Antibody substitutions on a helical surface of an XRE family regulator

The surface this antibody Fv covers is a mostly helical patch of an XRE family transcriptional regulator from Burkholderiales. One helix supplies much of it, mixing arginines and a glutamate with phenylalanine, valine and alanine, and neighbouring helices and loops form the rim. Every structure here is computed, and each verdict comes from a prediction of the interface rather than a measured affinity.

Target sequence: MTRVIVNKPQPLEARFALERDRVQAAFGSRLREFRVAKQLTLEMLADRADLHANYVGAVERGERNLSLYNVWRIAHGLGVAPADLMQALPERETQA

Starting Fv: VH: EVTLKESGPALVKPTQTLTLTCTFSGFSLSTSTETVGWIRQPPGKALEWLANIGSVVPDTYNPSLKNRLTISKDTSKNQVVLTMTNMDPVDTATYYCARSFQFIFDVWGQGTMVTVSS VL: DIQMTQSPSSLSASVGDRVTITCLASEDISKGLAWYQQKPGKAPKLLIYAADKLQSGVPSRFSGSGSGTDYTLTISSLQPEDFATYYCQQAERIPVTFGGGTKVEIK

The two are predicted to dock like this:
């Protein structure tokens, strides 16, 4: 009669979802700026990084919370240090 | 508040070098993802992009200007300097500096008119 | 270079009209597109970035749409202060290029 209760993981709280979206948008903006400055198309960068162009496009639009490994792959494809892509990340906002 | 202001000569003779300074406030090129760009507009004509400069992203130039352009910055003074060599009457235009992100220009200076004539 | 072709080059409209301006890119620009408003003797003002995102402080009657090569600026109800010249600009490839402009005039 005893049933194992599986706790459903809680979704990210709304204030953290907004924070995540800001971080992803900042990274994507920085990535796009480097890519355009280096005169690479989405297809060229994706090929260099061994990723799909649709994925790289989604990262640039701030739609992906990408892994550390994928940050590294994209940086390699651009010919820059991963730290250069991370430079633009926003400071954490203090709670009012 | 973000502001930018162009300064430089209003009149330049053909073959001379134009030097324009953009002085800005409300952001920094040493610690931000923002860049500063230069755009010109001949009287009654469309806008033409010239160059962008930032902190880490490579400086970029309009290739059609055949190495006539040099962009530089002094981050301690919040200034960007554009030089353009071998000026010609066709270069007569209003020159703007603007804050840029992703090569889109969200805050513009008032512009400075540069006339190139004998 | 990516050429930006705006149409129409000019239009006449009345206050309250819905105005549509189009911008065609010669190659796919992946929504790397901005719209600017310019009044005589003034610097351009950013209205829309990333094809469809409204710049802060710009009235909601302005909207952008499109993808690939085809983009549109819409003013849902034209106001007296909207009579100006409008430019599109691609930001996907160097050199960054602008359209020829669309002058919106009082009918």
């Amino acid at each position: 009669m005893t049933r194992v209760i599986v706790n459903k993981p809680q979704p990210l709280e709304a204030r953290f979802a907004l924070e995540r979206d800001r971080v992803q948008a900042a990274f994507g903006s920085r990535l796009r700026e480097f890519r355009v400055a280096k005169q690479l198309t989405l297809e060229m960068l994706a090929d260099r990084a061994d990723l799909h162009a649709n994925y790289v496009g989604a990262v640039e639009r701030g739609e992906r919370n990408l892994s550390l490994y994928n940050v590294w792959r994209i940086a390699h494809g651009l010919g820059v240090a991963p730290a250069d892509l991370m430079q633009a990340l926003p400071e954490r906002e203090t709670q009012a | 508040e973000v502001t930018l202001k162009e300064s430089g000569p209003a009149l330049v003779k053909p073959t001379q070098t134009l030097t324009l300074t953009c002085t800005f406030s409300g952001f920094s090129l040493s610690t931000s993802t923002e860049t500063v760009g230069w755009i010109r507009q001949p009287p009654g004509k469309a806008l033409e992009w010239l160059a962008n400069i930032g902190s880490v992203v490579p400086d970029t130039y309009n290739p059609s200007l055949k190495n006539r352009l040099t962009i530089s910055k002094d981050t301690s003074k919040n200034q960007v300097v554009l030089t353009m060599t071998n000026m010609d009457p066709v270069d007569t235009a209003t020159y703007y500096c603007a804050r840029s992100f992703q090569f889109i220009f969200d805050v513009w200076g008032q512009g400075t008119m540069v006339t190139v004539s004998s | 270079d990516i050429q930006m072709t705006q149409s129409p080059s000019s239009l006449s409209a009345s206050v309250g009209d819905r105005v549509t301006i189009t911008c065609l890119a010669s190659e796919d620009i992946s929504k790397g597109l901005a719209w600017y408003q310019q009044k005589p003797g003034k610097a351009p003002k950013l209205l829309i970035y990333a094809a469809d995102k409204l710049q802060s402080g710009v009235p909601s009657r302005f909207s952008g749409s499109g993808s690939g090569t085809d983009y549109t600026l819409t003013i849902s109800s034209l106001q007296p202060e909207d009579f100006a010249t409008y430019y599109c600009q691609q930001a996907e490839r160097i050199p960054v290029t602008f359209g020829g402009g669309t002058k919106v005039e009082i009918k």

Antibody residues are marked HC for the heavy chain or LC for the light chain, and unmarked residues belong to the target. Numbering runs sequentially along each chain, without an antibody scheme. Each design is built on and compared with the best design so far, initially the starting Fv.

The first design, HC Gln102→Tyr/LC Gly32→Glu, is predicted to bind far more weakly. HC Gln102, in CDR-H3, rests against the target's Ser29 and hydrogen bonds to it, while LC Gly32, in CDR-L1, only grazes Arg32. A glutamate near an arginine sounds attractive, but the variant has no reliable binding pose. Both substitutions add bulk, and either could be responsible.

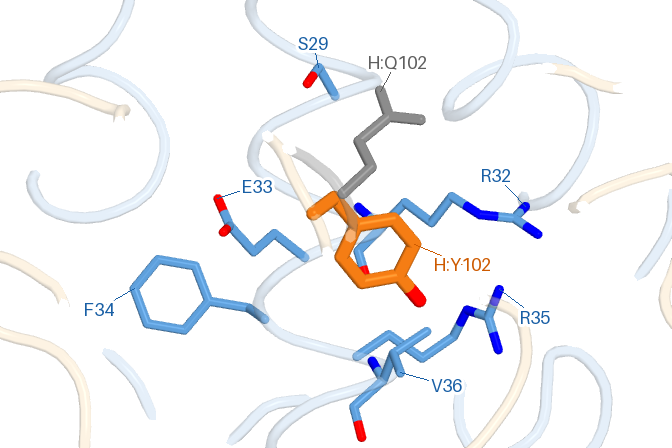
HC Gln102→Tyr overlaid on the earlier pose near target Ser29 and Arg32 through Val36, with the old side chain gray, the new one orange and target residues blue. Throughout, dashed lines are the polar contacts of just the one model drawn; the text counts only contacts that most of the models share.

With LC Ala91→Tyr/LC Ile94→Met, both in CDR-L3, predicted binding is much weaker. LC Ala91 originally brushes Arg32 and Val36, and LC Ile94 sits against Val36 and Gln39. Methionine is hydrophobic too, but it is more flexible and lacks isoleucine's branch. The variant cannot be placed with confidence, and this pair alone does not show which change is costly.

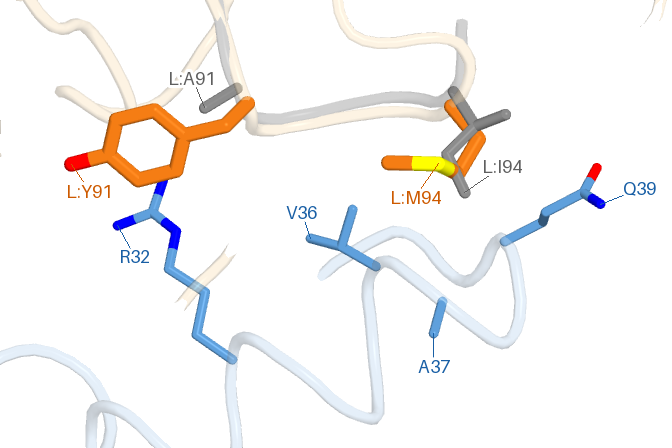
LC Ala91→Tyr and LC Ile94→Met with target Arg32, Val36, Ala37 and Gln39.

HC Val56→Asp/LC Gly32→Tyr is also expected to bind far more weakly. HC Val56, in CDR-H2, lies against Phe34 and Asp84, so aspartate would bring a negative charge beside an aromatic ring and another carboxylate. The LC tyrosine might also crowd Arg32. Without a dependable pose, both explanations remain inferences.

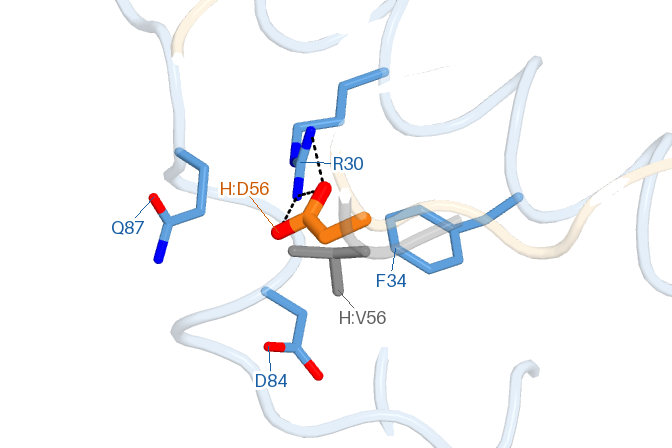
HC Val56→Asp among target Arg30, Phe34, Asp84 and Gln87.

The single substitution HC Val57→Tyr sharply weakens predicted binding. This CDR-H2 valine nestles against Glu33 and Phe34 on the main helix, and with tyrosine no convincing complex emerges. The likely reading is that a space suited to a short branched side chain cannot take a phenol ring.

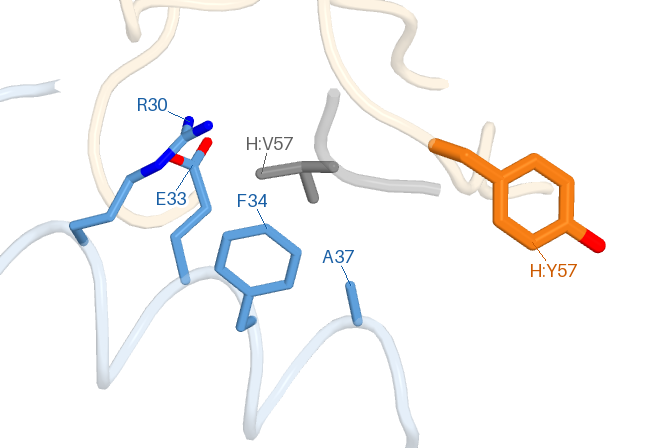
HC Val57→Tyr superimposed on the earlier pose, with target Arg30, Glu33, Phe34 and Ala37.

Next comes HC Thr60→Trp/LC Gly32→Gln, which is predicted to bind much more weakly. HC Thr60, in CDR-H2, meets Ala37, a pairing of small side chains that may leave little room for an indole. The pose is uncertain, though, and the LC glutamine also adds bulk near Arg32, so tryptophan cannot be singled out.

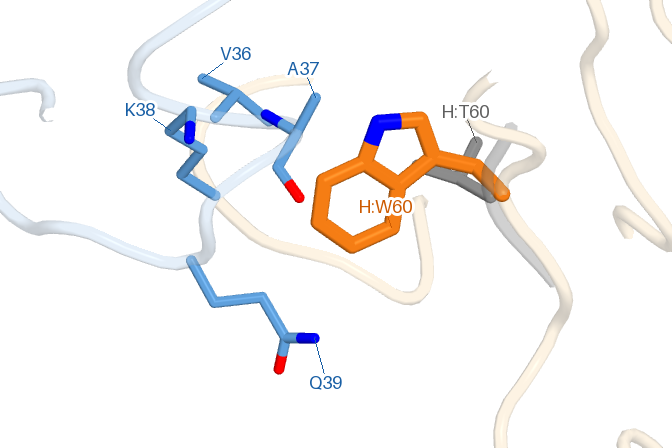
HC Thr60→Trp laid over the earlier pose, beside target Val36, Ala37, Lys38 and Gln39.

LC Ile94→Phe on its own gives a large drop in predicted binding. Isoleucine's contacts with Val36 and Gln39 give way to a model with no trustworthy placement. Since phenylalanine is also hydrophobic, size and shape probably matter at this spot.

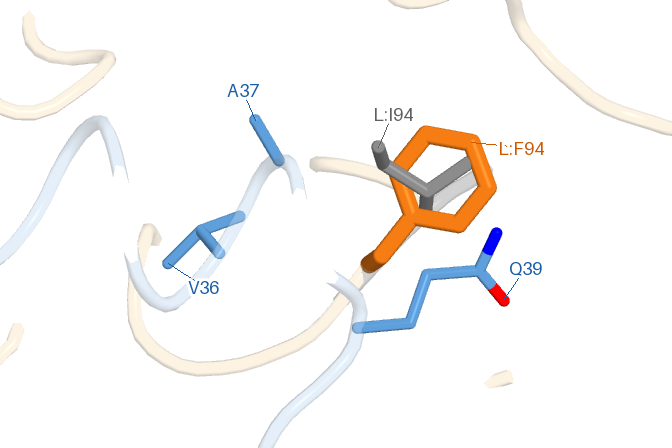
LC Ile94→Phe next to target Val36, Ala37 and Gln39.

HC Ser55→His leaves predicted binding about the same. The CDR-H2 serine only skims Arg30 and Gln87, whereas histidine reaches far enough to hydrogen bond to Gln87. That bond brings no evident benefit, perhaps because it merely replaces bonds to water, and the substitution is not kept.

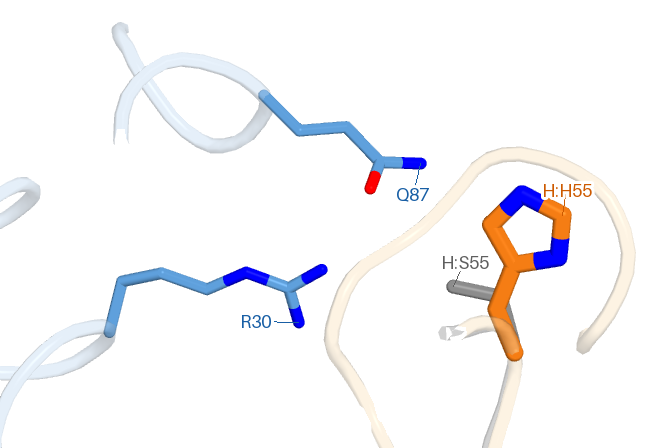
HC Ser55→His with target Arg30 and Gln87.

For HC Val56→Gly, the prediction is essentially unchanged. Valine's packing with Phe34 and Asp84 shrinks to faint contact with Arg30 and Phe34, and LC Ile94 loses its packing with Gln39. Meanwhile, backbone hydrogen bonds appear from HC Ser55 to Arg30 and from HC Gln102 to Glu33, and HC Pro58 settles against Ala37. These gains may offset the losses. The best design so far keeps its valine.

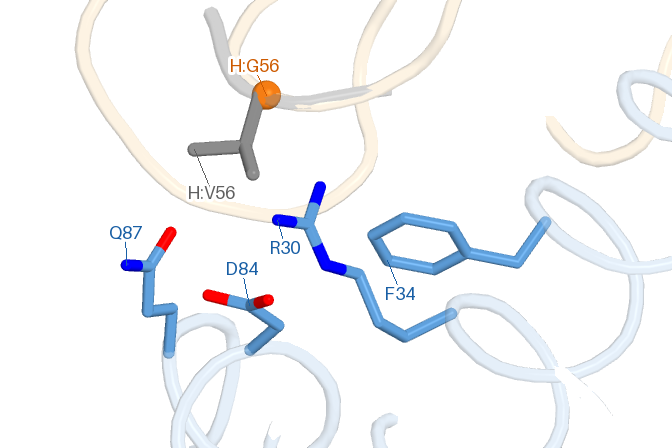
HC Val56→Gly near target Arg30, Phe34, Asp84 and Gln87.

LC Ala91→Tyr/LC Arg93→Lys is predicted to bind about as tightly as the starting Fv. Despite its size, the tyrosine only brushes Arg32 and Val36, as alanine does. The lysine keeps arginine's slight contact with Val36 but not with Thr41, and LC Ser30 gains a backbone hydrogen bond to Arg32. Neither substitution is kept, but tolerance of the tyrosine here casts suspicion on LC Ile94→Met in the earlier pair.

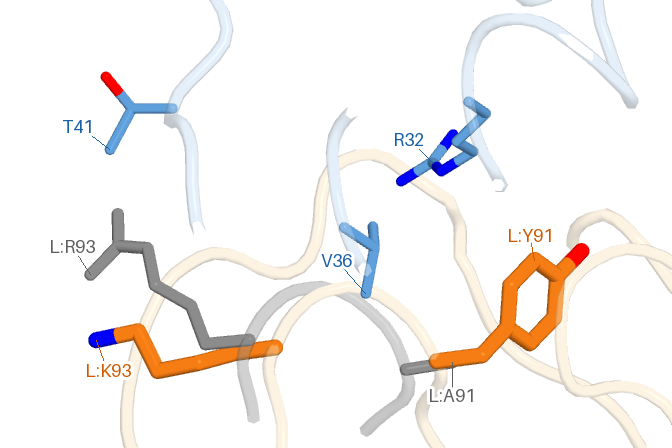
LC Ala91→Tyr and LC Arg93→Lys with target Arg32, Val36 and Thr41.

Combining HC Val57→Tyr/HC Pro58→Arg makes modelled binding far weaker. Both original residues lean on Phe34, the valine on Glu33 as well, and the variant finds no credible pose. The tyrosine is damaging alone, so we learn only that trading the neighbouring proline for a flexible, charged residue does not rescue it.

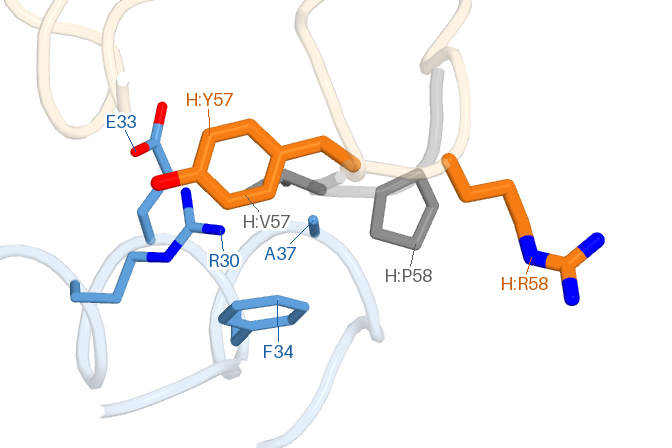
HC Val57→Tyr and HC Pro58→Arg overlaid on the earlier pose, with target Arg30, Glu33, Phe34 and Ala37.

HC Thr33→Gly/LC Glu92→Asn is predicted to bind more tightly. In CDR-H1, threonine's packing with Ala88 gives way to glycine's light contact with Arg30 and Glu33. In CDR-L3, glutamate's salt bridges to Arg32 and Arg35 become a hydrogen bond from neutral asparagine to Arg35. Those look like losses, but HC Val56 now lies against Arg30, and LC Ser30 gains a backbone hydrogen bond to Arg32 and a hydrogen bond to Arg61. Smaller residues may let the loops seat better, though neither substitution can be credited separately. Both carry forward in the new best design so far.

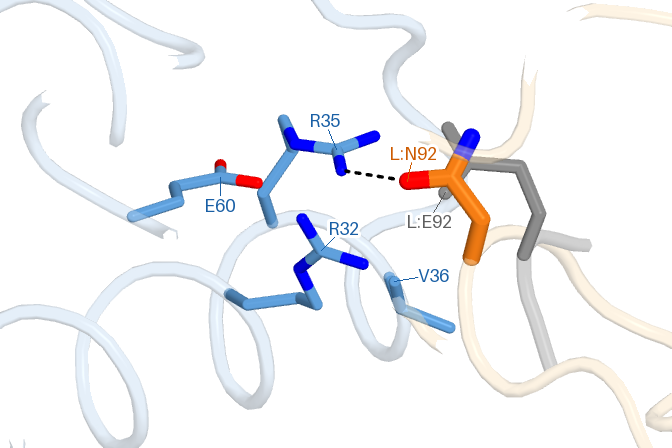
LC Glu92→Asn with target Arg32, Arg35, Val36 and Glu60.

On that background, HC Gln102→His tightens predicted binding further. Histidine gives up glutamine's hydrogen bond to Ser29 but stays against that residue, and it adds both packing and a backbone hydrogen bond with Glu33. The compact ring seems to let CDR-H3 engage successive turns of the helix. This becomes the best design so far.

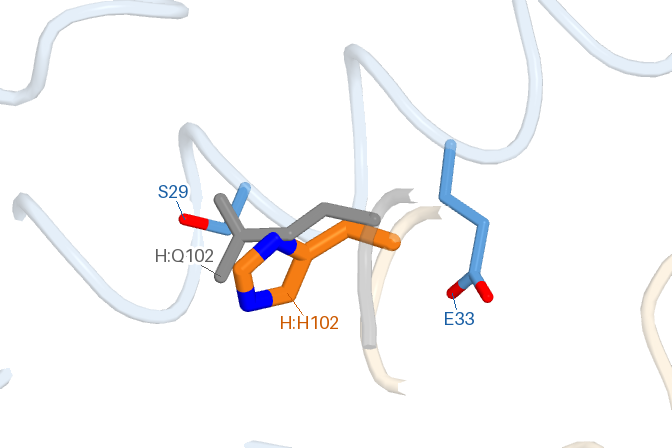
HC Gln102→His beside target Ser29 and Glu33.

HC Thr31→Leu/LC Asn92→Ser is expected to bind far more weakly. In the best design so far, HC Thr31 in CDR-H1 makes a backbone hydrogen bond to Gln87, and LC Asn92 hydrogen bonds to both Arg32 and Arg35. Serine may be too short to reach those arginines, or leucine may disturb its loop. There is no reliable pose to help decide.

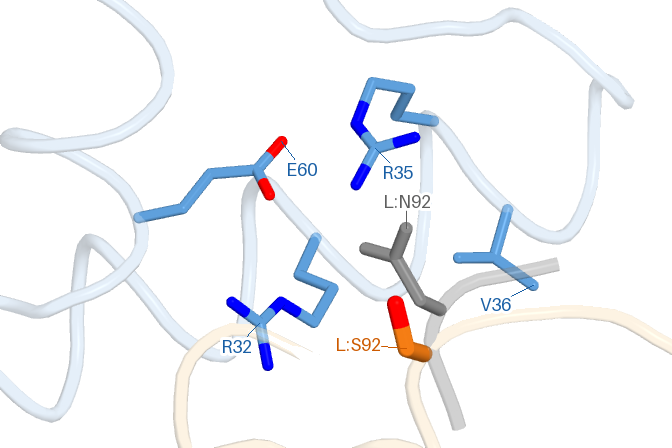
LC Asn92→Ser near target Arg32, Arg35, Val36 and Glu60.

Predicted binding hardly moves with HC Gly33→Arg/LC Gly32→Ser. Where the glycines make only glancing contact, the HC arginine reaches Ala88 and the LC serine rests against Arg32 and hydrogen bonds to it. HC Ser32 gains hydrogen bonds to Arg30 and Gln87, and LC Ser30 adds one to Arg32, while LC Ile29 loses its backbone bond to that arginine. The richer contacts do not explain the flat result, and neither substitution is kept.

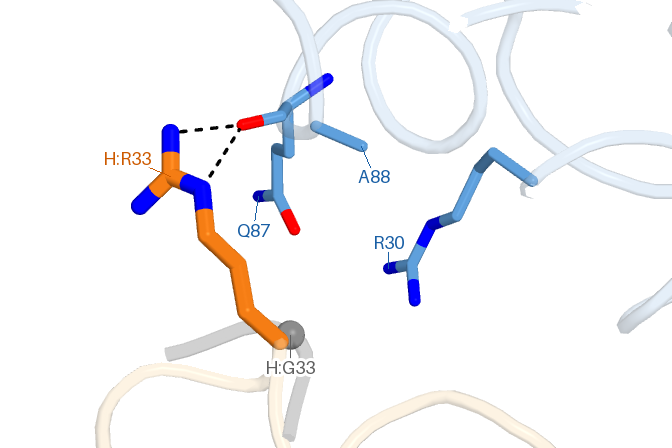
HC Gly33→Arg with target Arg30, Gln87 and Ala88.

The design with HC His102→Ser/LC Arg93→Lys is predicted to bind more tightly. Serine loses histidine's packing with Glu33 but keeps the backbone hydrogen bond to it, stays against Ser29, and adds a hydrogen bond to the Ser29 backbone. LC Arg93, which here lies against Thr41, becomes a lysine that just grazes Val36. A short hydroxyl side chain reaching the helix backbone is a plausible cause, but neither change is tested alone. Both are kept in the best design so far.

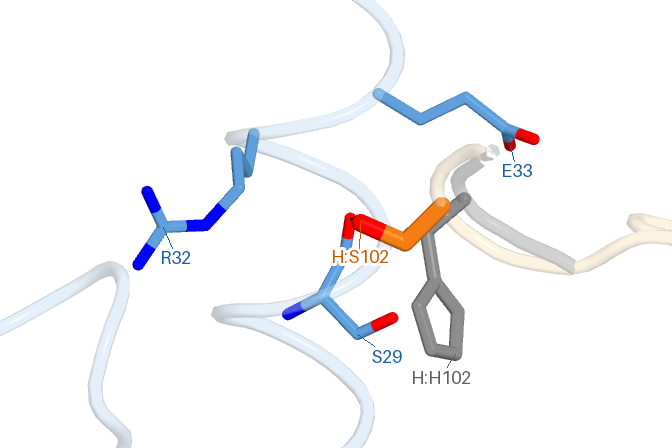
HC His102→Ser beside target Ser29, Arg32 and Glu33.

LC Ser30→Gly makes predicted binding much weaker. This CDR-L1 serine links separate target helices, hydrogen bonding to Arg61 and, through its backbone, to Arg32. Glycine manages only a backbone bond to Arg61. Farther away, HC Val56 loses its packing with Asp84 and HC Ser102 its bond to the Ser29 backbone. New contacts from HC Pro58 to Phe34 and from the LC Ala91 backbone to Arg32 apparently do not compensate. The serine may help position the whole Fv.

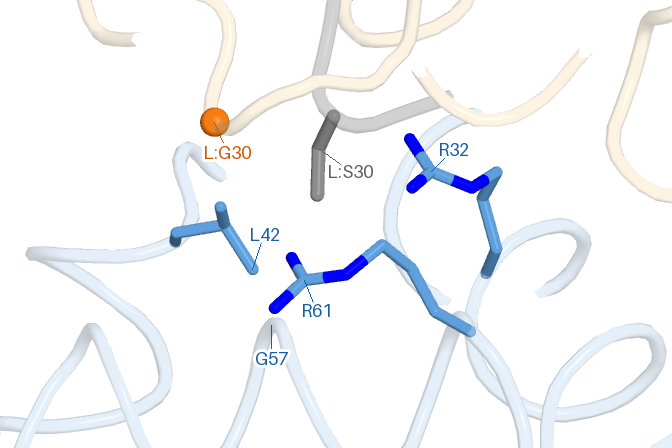
LC Ser30→Gly among target Arg32, Leu42, Gly57 and Arg61.

HC Thr35→Ala/LC Ile94→Val is predicted to bind far more weakly. Locally little changes: the CDR-H1 alanine skims Glu33 as threonine does, and the LC valine still meets Val36. Elsewhere, HC Val56 loses its packing with Asp84 and HC Ser102 its backbone bond to Glu33. The Fv may shift slightly, but the contacts do not fully explain so large a drop or identify the responsible substitution.

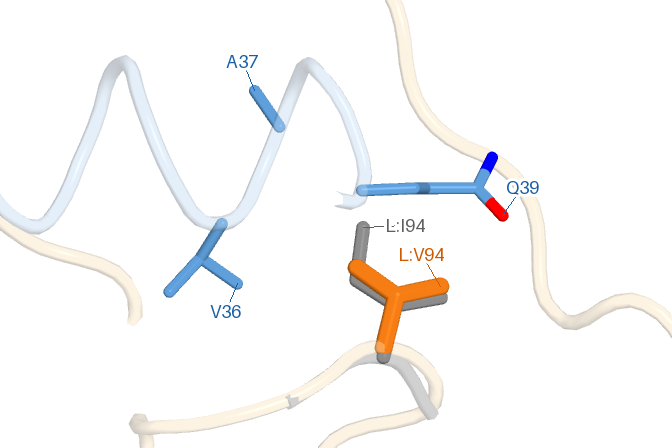
LC Ile94→Val with target Val36, Ala37 and Gln39.

With LC Ile94→Thr, modelled binding falls steeply. Isoleucine fits against Val36, whereas threonine makes only marginal contact with Val36 and Gln39. Threonine keeps the branch but is shorter and polar, which suggests that this position needs to cover Val36 with enough nonpolar surface.

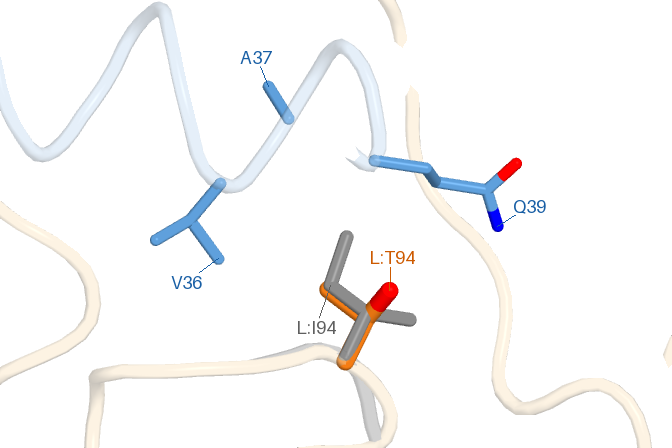
LC Ile94→Thr next to target Val36, Ala37 and Gln39.

The best design overall differs from the start by HC Thr33→Gly/HC Gln102→Ser/LC Glu92→Asn/LC Arg93→Lys. It is predicted to bind far more tightly than the starting Fv, with moderate confidence in the modelled interface.

Final Fv: VH: EVTLKESGPALVKPTQTLTLTCTFSGFSLSTSGETVGWIRQPPGKALEWLANIGSVVPDTYNPSLKNRLTISKDTSKNQVVLTMTNMDPVDTATYYCARSFSFIFDVWGQGTMVTVSS VL: DIQMTQSPSSLSASVGDRVTITCLASEDISKGLAWYQQKPGKAPKLLIYAADKLQSGVPSRFSGSGSGTDYTLTISSLQPEDFATYYCQQANKIPVTFGGGTKVEIK

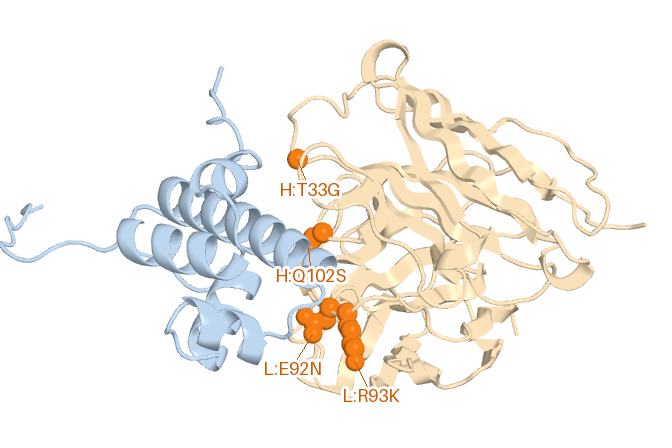
The final complex, with the target pale blue, the Fv pale orange and the side chains that differ from the start as orange spheres.

For this target, the predictions favor compact side chains around the nonpolar strip of Phe34, Val36 and Ala37. HC Val57 meets Glu33 and Phe34, HC Thr60 meets Ala37, and LC Ile94 covers Val36, alongside the aromatic HC Phe103, which spans Glu33, Val36 and Ala37 and is never varied. Isoleucine is the preferred residue at LC 94: phenylalanine and threonine each fare badly alone, and methionine and valine do so in pairs. HC Val56 contacts Phe34 and Asp84, although glycine is tolerated there in the starting background.

Around that strip, the predictions favor short, neutral hydrogen bonding residues: HC Ser102 at Ser29 and Glu33, LC Asn92 at Arg32 and Arg35, and LC Ser30 between Arg32 and Arg61, supported by the LC Ile29 backbone and by LC Lys31 lying against Arg61. They argue against tyrosine at HC 57 and against removing the LC Ser30 side chain. Less directly, since the evidence comes from pairs, they discourage aspartate at HC 56, tryptophan at HC 60, tyrosine at HC 102 and large residues at LC 32. Nor do the target's arginines necessarily call for acidic partners, since the best predicted design holds them with neutral side chains and backbone groups.